Side-chain swaps in a minibinder for Ark11_1418

A tyrosine on a loop of the target, the UPF0125 protein Ark11_1418 from Ichthyocystis, offers its broad aromatic ring to an 87-residue minibinder. The rest of the site combines nonpolar strand residues, several arginines and a helix. Every structure and verdict on binding here comes from computation, and none has been checked by experiment.

Target sequence: MSTENFNVKVVYALREEAVIISLSVPVGSRIEDAIKMSGMLDRFPKIDLNQQKVGIYGRLHDLSAAVSDGDRVEIYRPILVDPKEIRRLRANKLLLSSGSKST

Starting binder: SKYFLISKKAKKKLIERLKSKGLISEKDAERALKQKLKKPPVNLQIKKNYDGKPSFIQIFKMGDEFLIETINVSEKVIKIIKEVINQ

Modelled complex:
């Protein structure tokens, strides 16, 4: 049993797509190892692990943290939402809650 | 590819409804309900792919509101989000 692997997933969710890569990693693998072994950095070269937060199931972790079997490793992107978009969403929220129509 | 802005109460209702309909795992639902959101975003993986691709909901905390980003979700999921907002 000393050569066990863990089955993990690496997720990168963009505005228009989410990419999930399933892989088997050796016991003792770190989050950084899982991300690199997944090929996610090759697929999305703009990912910079020095700038972007990572975690497991919504909890932040250092890149050096070990993974466990069944973990879903997540690469987070910064929230860059256009203020014009936020204004539109608030207007739409008001419209939905009011239920009224103008014509 | 759609955004919604929802209340804390609506967020809780959304997660519970997605769980009750079997659309997200119990692990995702429990994490999302228990998490005191500061950061990072909450990821909810929709169990079935849509149009052959992964389907997700991301929830970002924005002050006392939550921004929902839908990523490749079905009309069924969109309808659930809209119903929760209107209730």
């Amino acid at each position: 049993m000393s050569t066990e692997n863990f089955n993990v997933k690496v997720v990168y969710a963009l505005r228009e797509e989410a990419v999930i890569i399933s892989l088997s990693v050796p016991v003792g693998s770190r989050i950084e190892d899982a991300i690199k072994m997944s090929g996610m950095l090759d697929r999305f070269p703009k990912i910079d692990l020095n700038q972007q937060k990572v975690g497991i199931y919504g909890r932040l972790h250092d890149l050096s943290a070990a993974v466990s079997d069944g973990d879903r490793v997540e690469i987070y992107r910064p929230i860059l939402v256009d203020p014009k978009e936020i204004r539109r969403l608030r207007a739409n929220k008001l419209l939905l809650s009011s239920g009224s129509k103008s014509t | 590819s759609k955004y919604f802005l929802i209340s804390k109460k609506a967020k809780k209702k959304l997660i519970e409804r997605l769980k009750s309909k079997g659309l997200i795992s119990e692990k995702d639902a429990e994490r999302a309900l228990k998490q005191k959101l500061k950061k990072p975003p909450v990821n909810l993986q929709i169990k079935k792919n849509y149009d052959g691709k992964p389907s997700f909901i991301q929830i970002f905390k924005m002050g006392d509101e939550f921004l929902i980003e839908t990523i490749n979700v079905s009309e069924k999921v969109i309808k659930i989000i809209k119903e929760v907002i209107n209730q």

That tyrosine is target Tyr76, and binder Pro40 and Pro41 start out against it. Binder Gln45, Pro54, Phe56 and Ile71 gather around a nonpolar patch formed by target Val11, Ala18 and Ile20. Binder Asp28 makes a salt bridge with target Arg72, binder Glu65 with target Arg90 and Lys93, and binder Glu69 with target Arg77. All swaps are in the binder, and each variant is built on and compared with the baseline, the best design so far.

Pro54→Leu + Ile71→Val is predicted to weaken binding greatly. In the baseline, the proline rests on target Ala18 and Ile20, and the isoleucine on target Glu17 and Ala18. The variant cannot be placed reliably on the target, so there are no new contacts to read, and neither swap can be blamed alone.

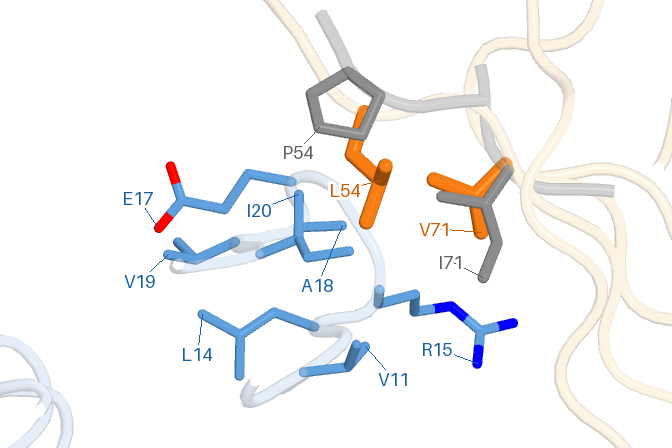
Pro54→Leu + Ile71→Val near target Val11, Glu17, Ala18 and Ile20, with old side chains in gray, new ones in orange and target residues in blue. Dashes in these pictures mark polar contacts in a single prediction; only those that persist from model to model count as bonds in the text.

Swapping in Phe4→Leu + Pro54→Leu is expected to leave a much weaker binder. Binder Phe4 has no lasting contact with the target, and again no dependable pose emerges. The shared loss of Pro54 suggests that its rigid ring helps shape the loop, although that swap is never tested alone.

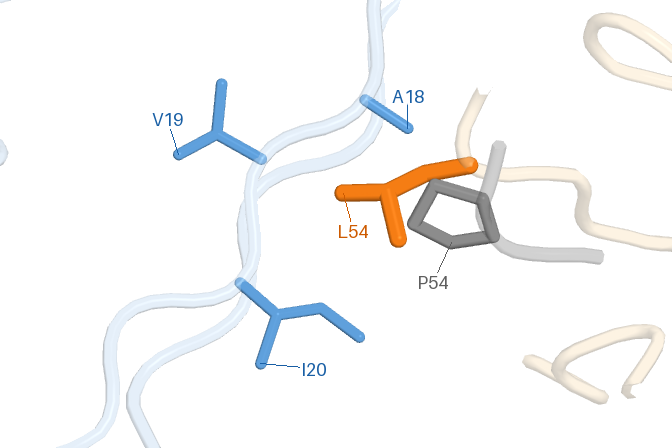
Pro54→Leu beside target Ala18, Val19 and Ile20.

For Pro40→Asp, the predicted change in binding is a decrease. Proline lies against target Gly58, Leu60 and Tyr76, whereas aspartate finds no steady partner. The binder shifts, its Asn43 losing a backbone hydrogen bond to target Arg72 and its Gln45 leaving target Ile20. A small charged group is probably a poor substitute for nonpolar surface here.

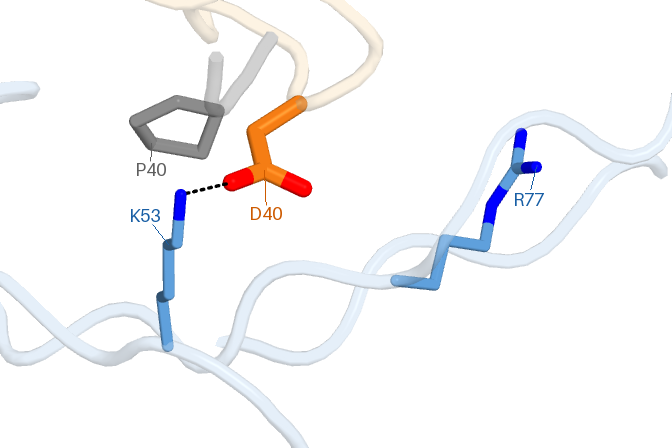
Pro40→Asp near target Lys53 and Arg77, with the old binder laid onto the new pose.

Lys27→Gln has essentially no effect on predicted binding. Either side chain reaches from the binder's second helix to target Tyr57, so the positive charge seems dispensable. Binder Pro54 loses touch with target Ala18, and the swap is not kept.

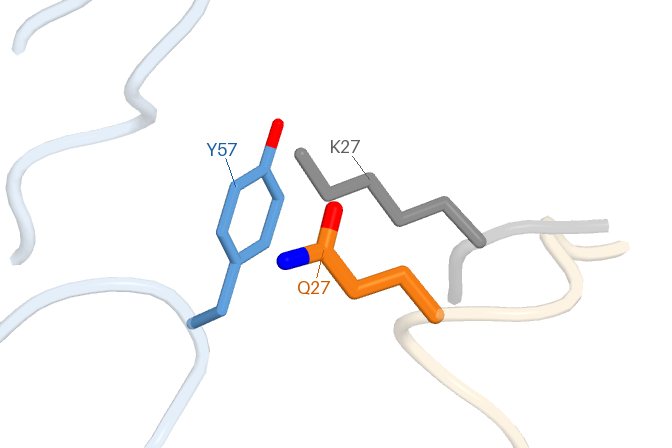
Lys27→Gln beside target Tyr57.

With Asp28→Val + Asn43→Gly, the design is expected to bind far more weakly. The aspartate had paired with target Arg72, while the asparagine, on the second strand, had hydrogen bonds to target Glu74 and, through the backbone, to the same arginine. No trustworthy pose remains. The missing salt bridge, a strand loosened by glycine, or both could be responsible.

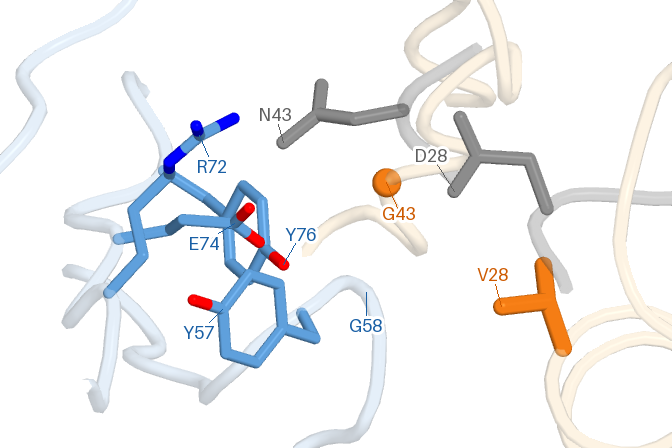
Asp28→Val + Asn43→Gly among target Tyr57, Arg72, Glu74 and Tyr76.

For Gln45→Thr, computed binding goes down. This second-strand position gives up packing against target Ile20 for a hydrogen bond to target Arg72, and binder Pro40 picks up target Arg59. The gains apparently do not repay the lost nonpolar contact.

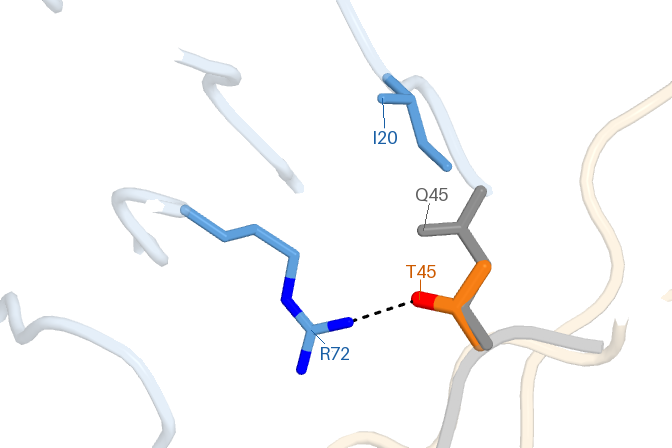
Gln45→Thr with target Ile20 and Arg72.

Gln45→Met improves predicted binding. Methionine keeps the contact with target Ile20, and its flexible, nonpolar chain plausibly suits that partner better than an amide does. Elsewhere, binder Tyr3 gains target Val81 and binder Arg31 settles against target Arg59. This variant becomes the baseline.

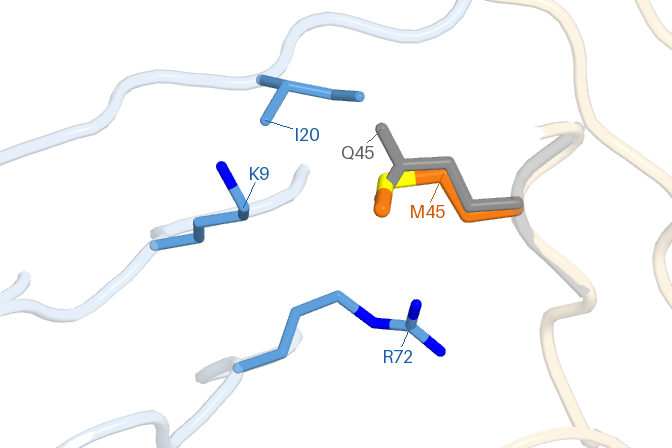
Gln45→Met with target Lys9, Ile20 and Arg72.

Swapping in Asn43→Asp + Phe60→Tyr gives a far weaker binder in the prediction. Aspartate preserves the backbone bond to target Arg72 but replaces a hydrogen bond to target Glu74 with two negative charges side by side. On the third strand, tyrosine meets target Ile79 as phenylalanine did. Repulsion is the likelier cause, though the added hydroxyl cannot be ruled out.

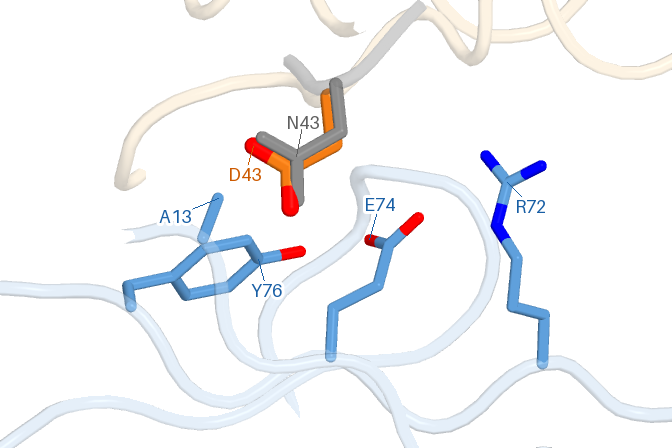
Asn43→Asp near target Ala13, Arg72, Glu74 and Tyr76.

For Pro41→Tyr, the modelled change in binding is a large decrease. The tyrosine keeps target Tyr76, adds target Leu60 and hydrogen-bonds to the backbone of target Arg77. However, binder Pro40 comes away from target Gly58 and Tyr76, and binder Met45 from target Ile20. The larger residue seems to win its contacts at the expense of others.

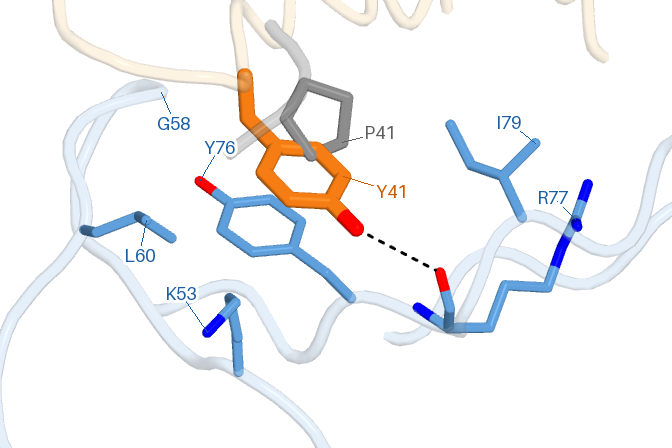
Pro41→Tyr among target Gly58, Leu60, Tyr76 and Arg77.

Asn43→Leu leaves predicted binding about where it was. Leucine retains the backbone bond to target Arg72 and lies against target Val11, Ala13 and Glu74, while binder Arg31 stops packing against target Arg59. Added nonpolar contact may offset the lost hydrogen bond to the glutamate. The baseline stands.

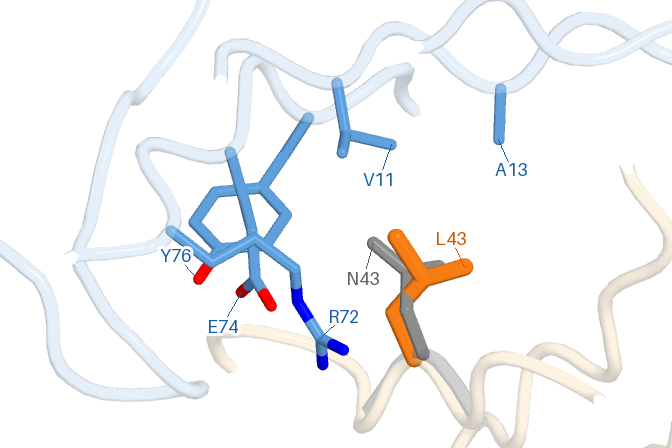
Asn43→Leu near target Val11, Ala13, Arg72 and Glu74.

Swapping in Asn43→His + Phe60→Leu is expected to make a stronger binder. Histidine holds the backbone bond to target Arg72 and touches target Tyr76 as well as Glu74, while the new leucine stays on target Ile79. Binder Pro41 and Gln58 also reach that isoleucine, and binder Ile71 gains target Ala13. The histidine ring may fit better, or the smaller leucine may let its neighbours approach. Both swaps enter the baseline, their contributions unresolved.

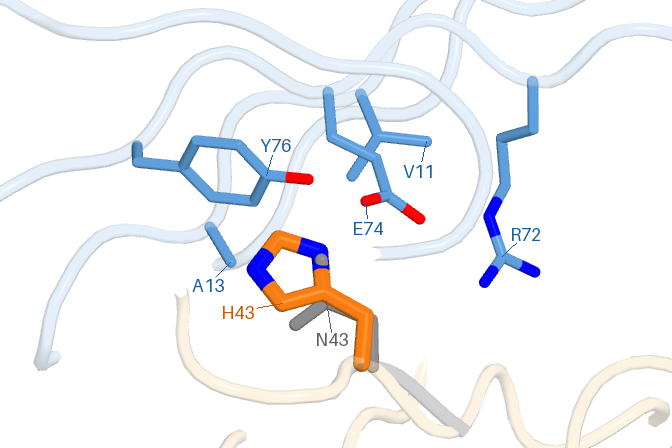
Asn43→His near target Arg72, Glu74 and Tyr76.

For Pro40→Trp, the predicted change in binding is an increase. Where proline touched target Gly58, Leu60 and Tyr76, tryptophan spreads over target Lys53, Tyr76, Arg77 and Pro78. Binder Leu37 takes over the proline's former partners, so the loop covers new surface without abandoning the old. Set beside the aspartate result, this suggests that the position rewards broad packing. The swap is carried forward.

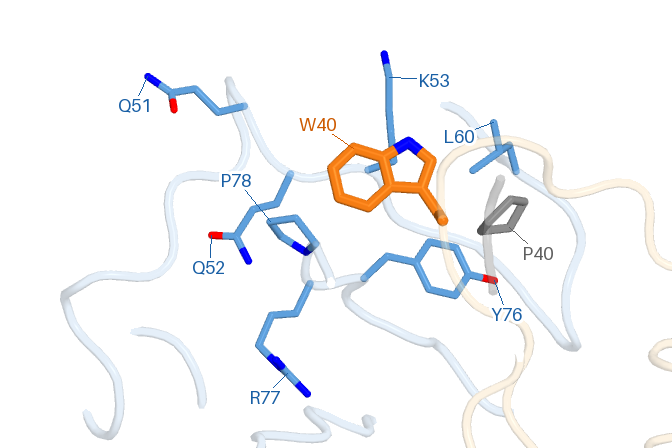
Pro40→Trp among target Lys53, Tyr76, Arg77 and Pro78.

Ile85→Arg makes no appreciable difference to computed binding. Both residues lean from the binder's third helix onto target Leu96, with arginine's hydrocarbon stem presumably standing in for isoleucine. The baseline keeps Ile85.

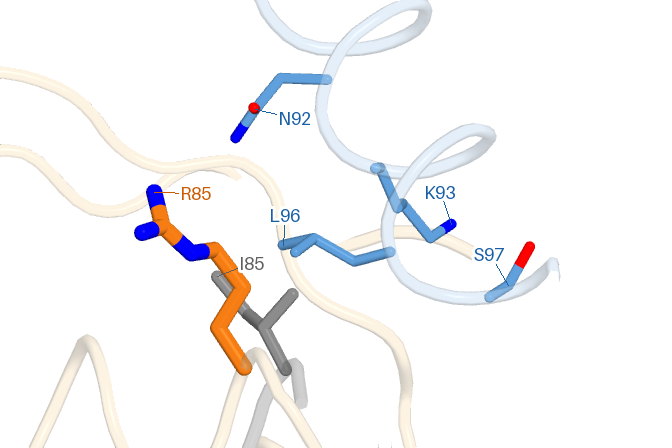
Ile85→Arg near target Lys93, Leu96 and Ser97.

With Phe56→Pro, the binder is predicted to hold the target much more weakly. Phenylalanine on the third strand spans target Val11, Ala18 and Ile20, but proline reaches only target Ala13 and Ala18. Binder Tyr3 also loses its hydrogen bond to target Arg15, and binder Leu37 and Pro54 lose some packing. New contacts from binder Ile71 to target Arg15 and from binder Asn72 to the backbone of target Glu16 do not compensate. Proline probably both uncovers the patch and disturbs the strand, since it lacks a backbone amide hydrogen.

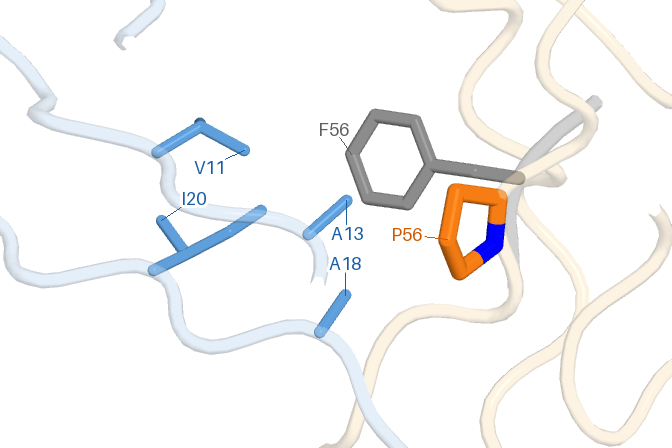
Phe56→Pro with target Val11, Ala13, Ala18 and Ile20.

For Gln58→Val, modelled binding falls steeply. Glutamine, also on the third strand, rests against target Ile79, which the shorter valine only grazes. Binder Glu69 loses that isoleucine too, binder Tyr3 leaves target Val81, and binder Leu37 leaves target Tyr76. Reach appears to matter more here than nonpolar character.

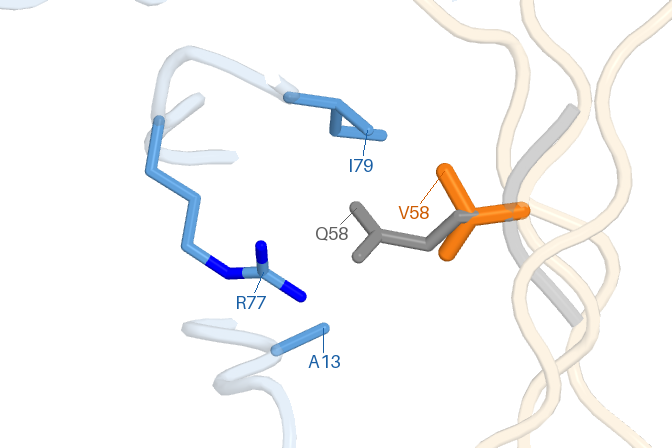
Gln58→Val near target Ala13, Arg77 and Ile79.

Phe56→Leu + Ile71→Leu sharply weakens predicted binding. In the baseline, the phenylalanine covers the nonpolar patch and the fourth-strand isoleucine touches target Ala13 and Glu17. The variant has no convincing placement, so new contacts cannot explain the result. Both swaps stay nonpolar, which hints that shape matters at one or both positions.

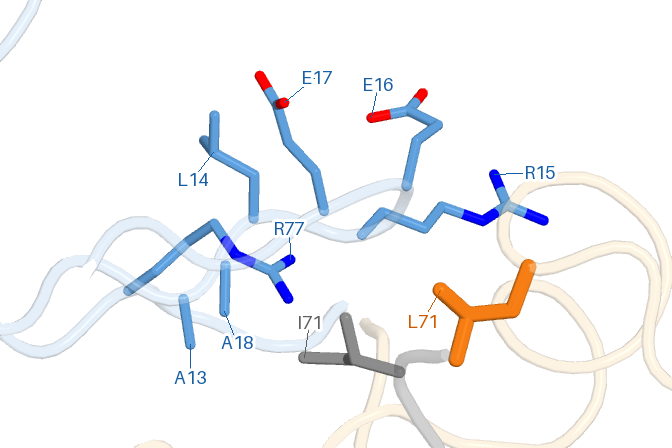
Ile71→Leu near target Ala13, Glu17 and Ala18, with the variant laid onto the earlier design's pose.

The best design overall carries Pro40→Trp + Asn43→His + Gln45→Met + Phe60→Leu. It is predicted to bind far better than the starting design, and its interface is modelled with confidence.

Final binder: SKYFLISKKAKKKLIERLKSKGLISEKDAERALKQKLKKWPVHLMIKKNYDGKPSFIQILKMGDEFLIETINVSEKVIKIIKEVINQ

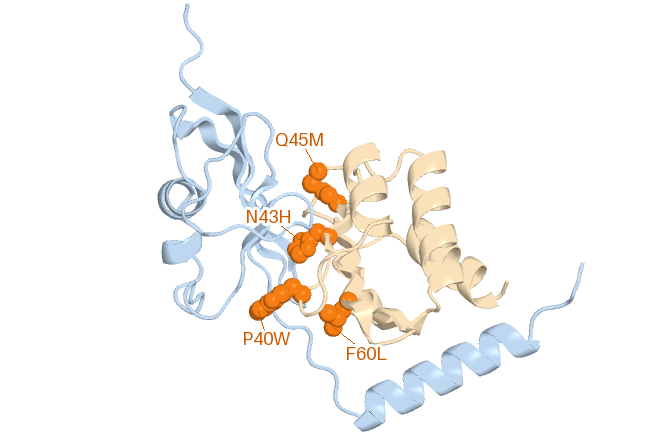
The whole final complex, with the target in pale blue, the binder in pale orange and the side chains that differ from the start as orange spheres.

The predictions favor a binder that covers two areas of this target closely. Over target Val11, Ala18 and Ile20, they prefer an aromatic ring at binder position 56 and a long nonpolar chain at 45. Binder Pro54 and Ile71 are best retained, although the evidence comes only from paired swaps. Along the target loop from Tyr76 to Ile79, they favor a large aromatic at binder position 40, supported by binder Leu37 and Pro41, and glutamine's reach at 58. Binder His43 and Leu60 are favored as a pair.

Around these areas, the final model keeps the salt bridges of binder Asp28, Glu65 and Glu69 and the hydrogen bond from binder Tyr3 to target Arg15, none of them probed by a single swap at that position. Binder positions 27 and 85 tolerate the replacements tried. The predictions argue against aspartate at binder position 40, probably against negative charge beside target Glu74, and against short branched residues at binder 45 and 58, proline at 56, and bulk at 41 that displaces neighbouring contacts.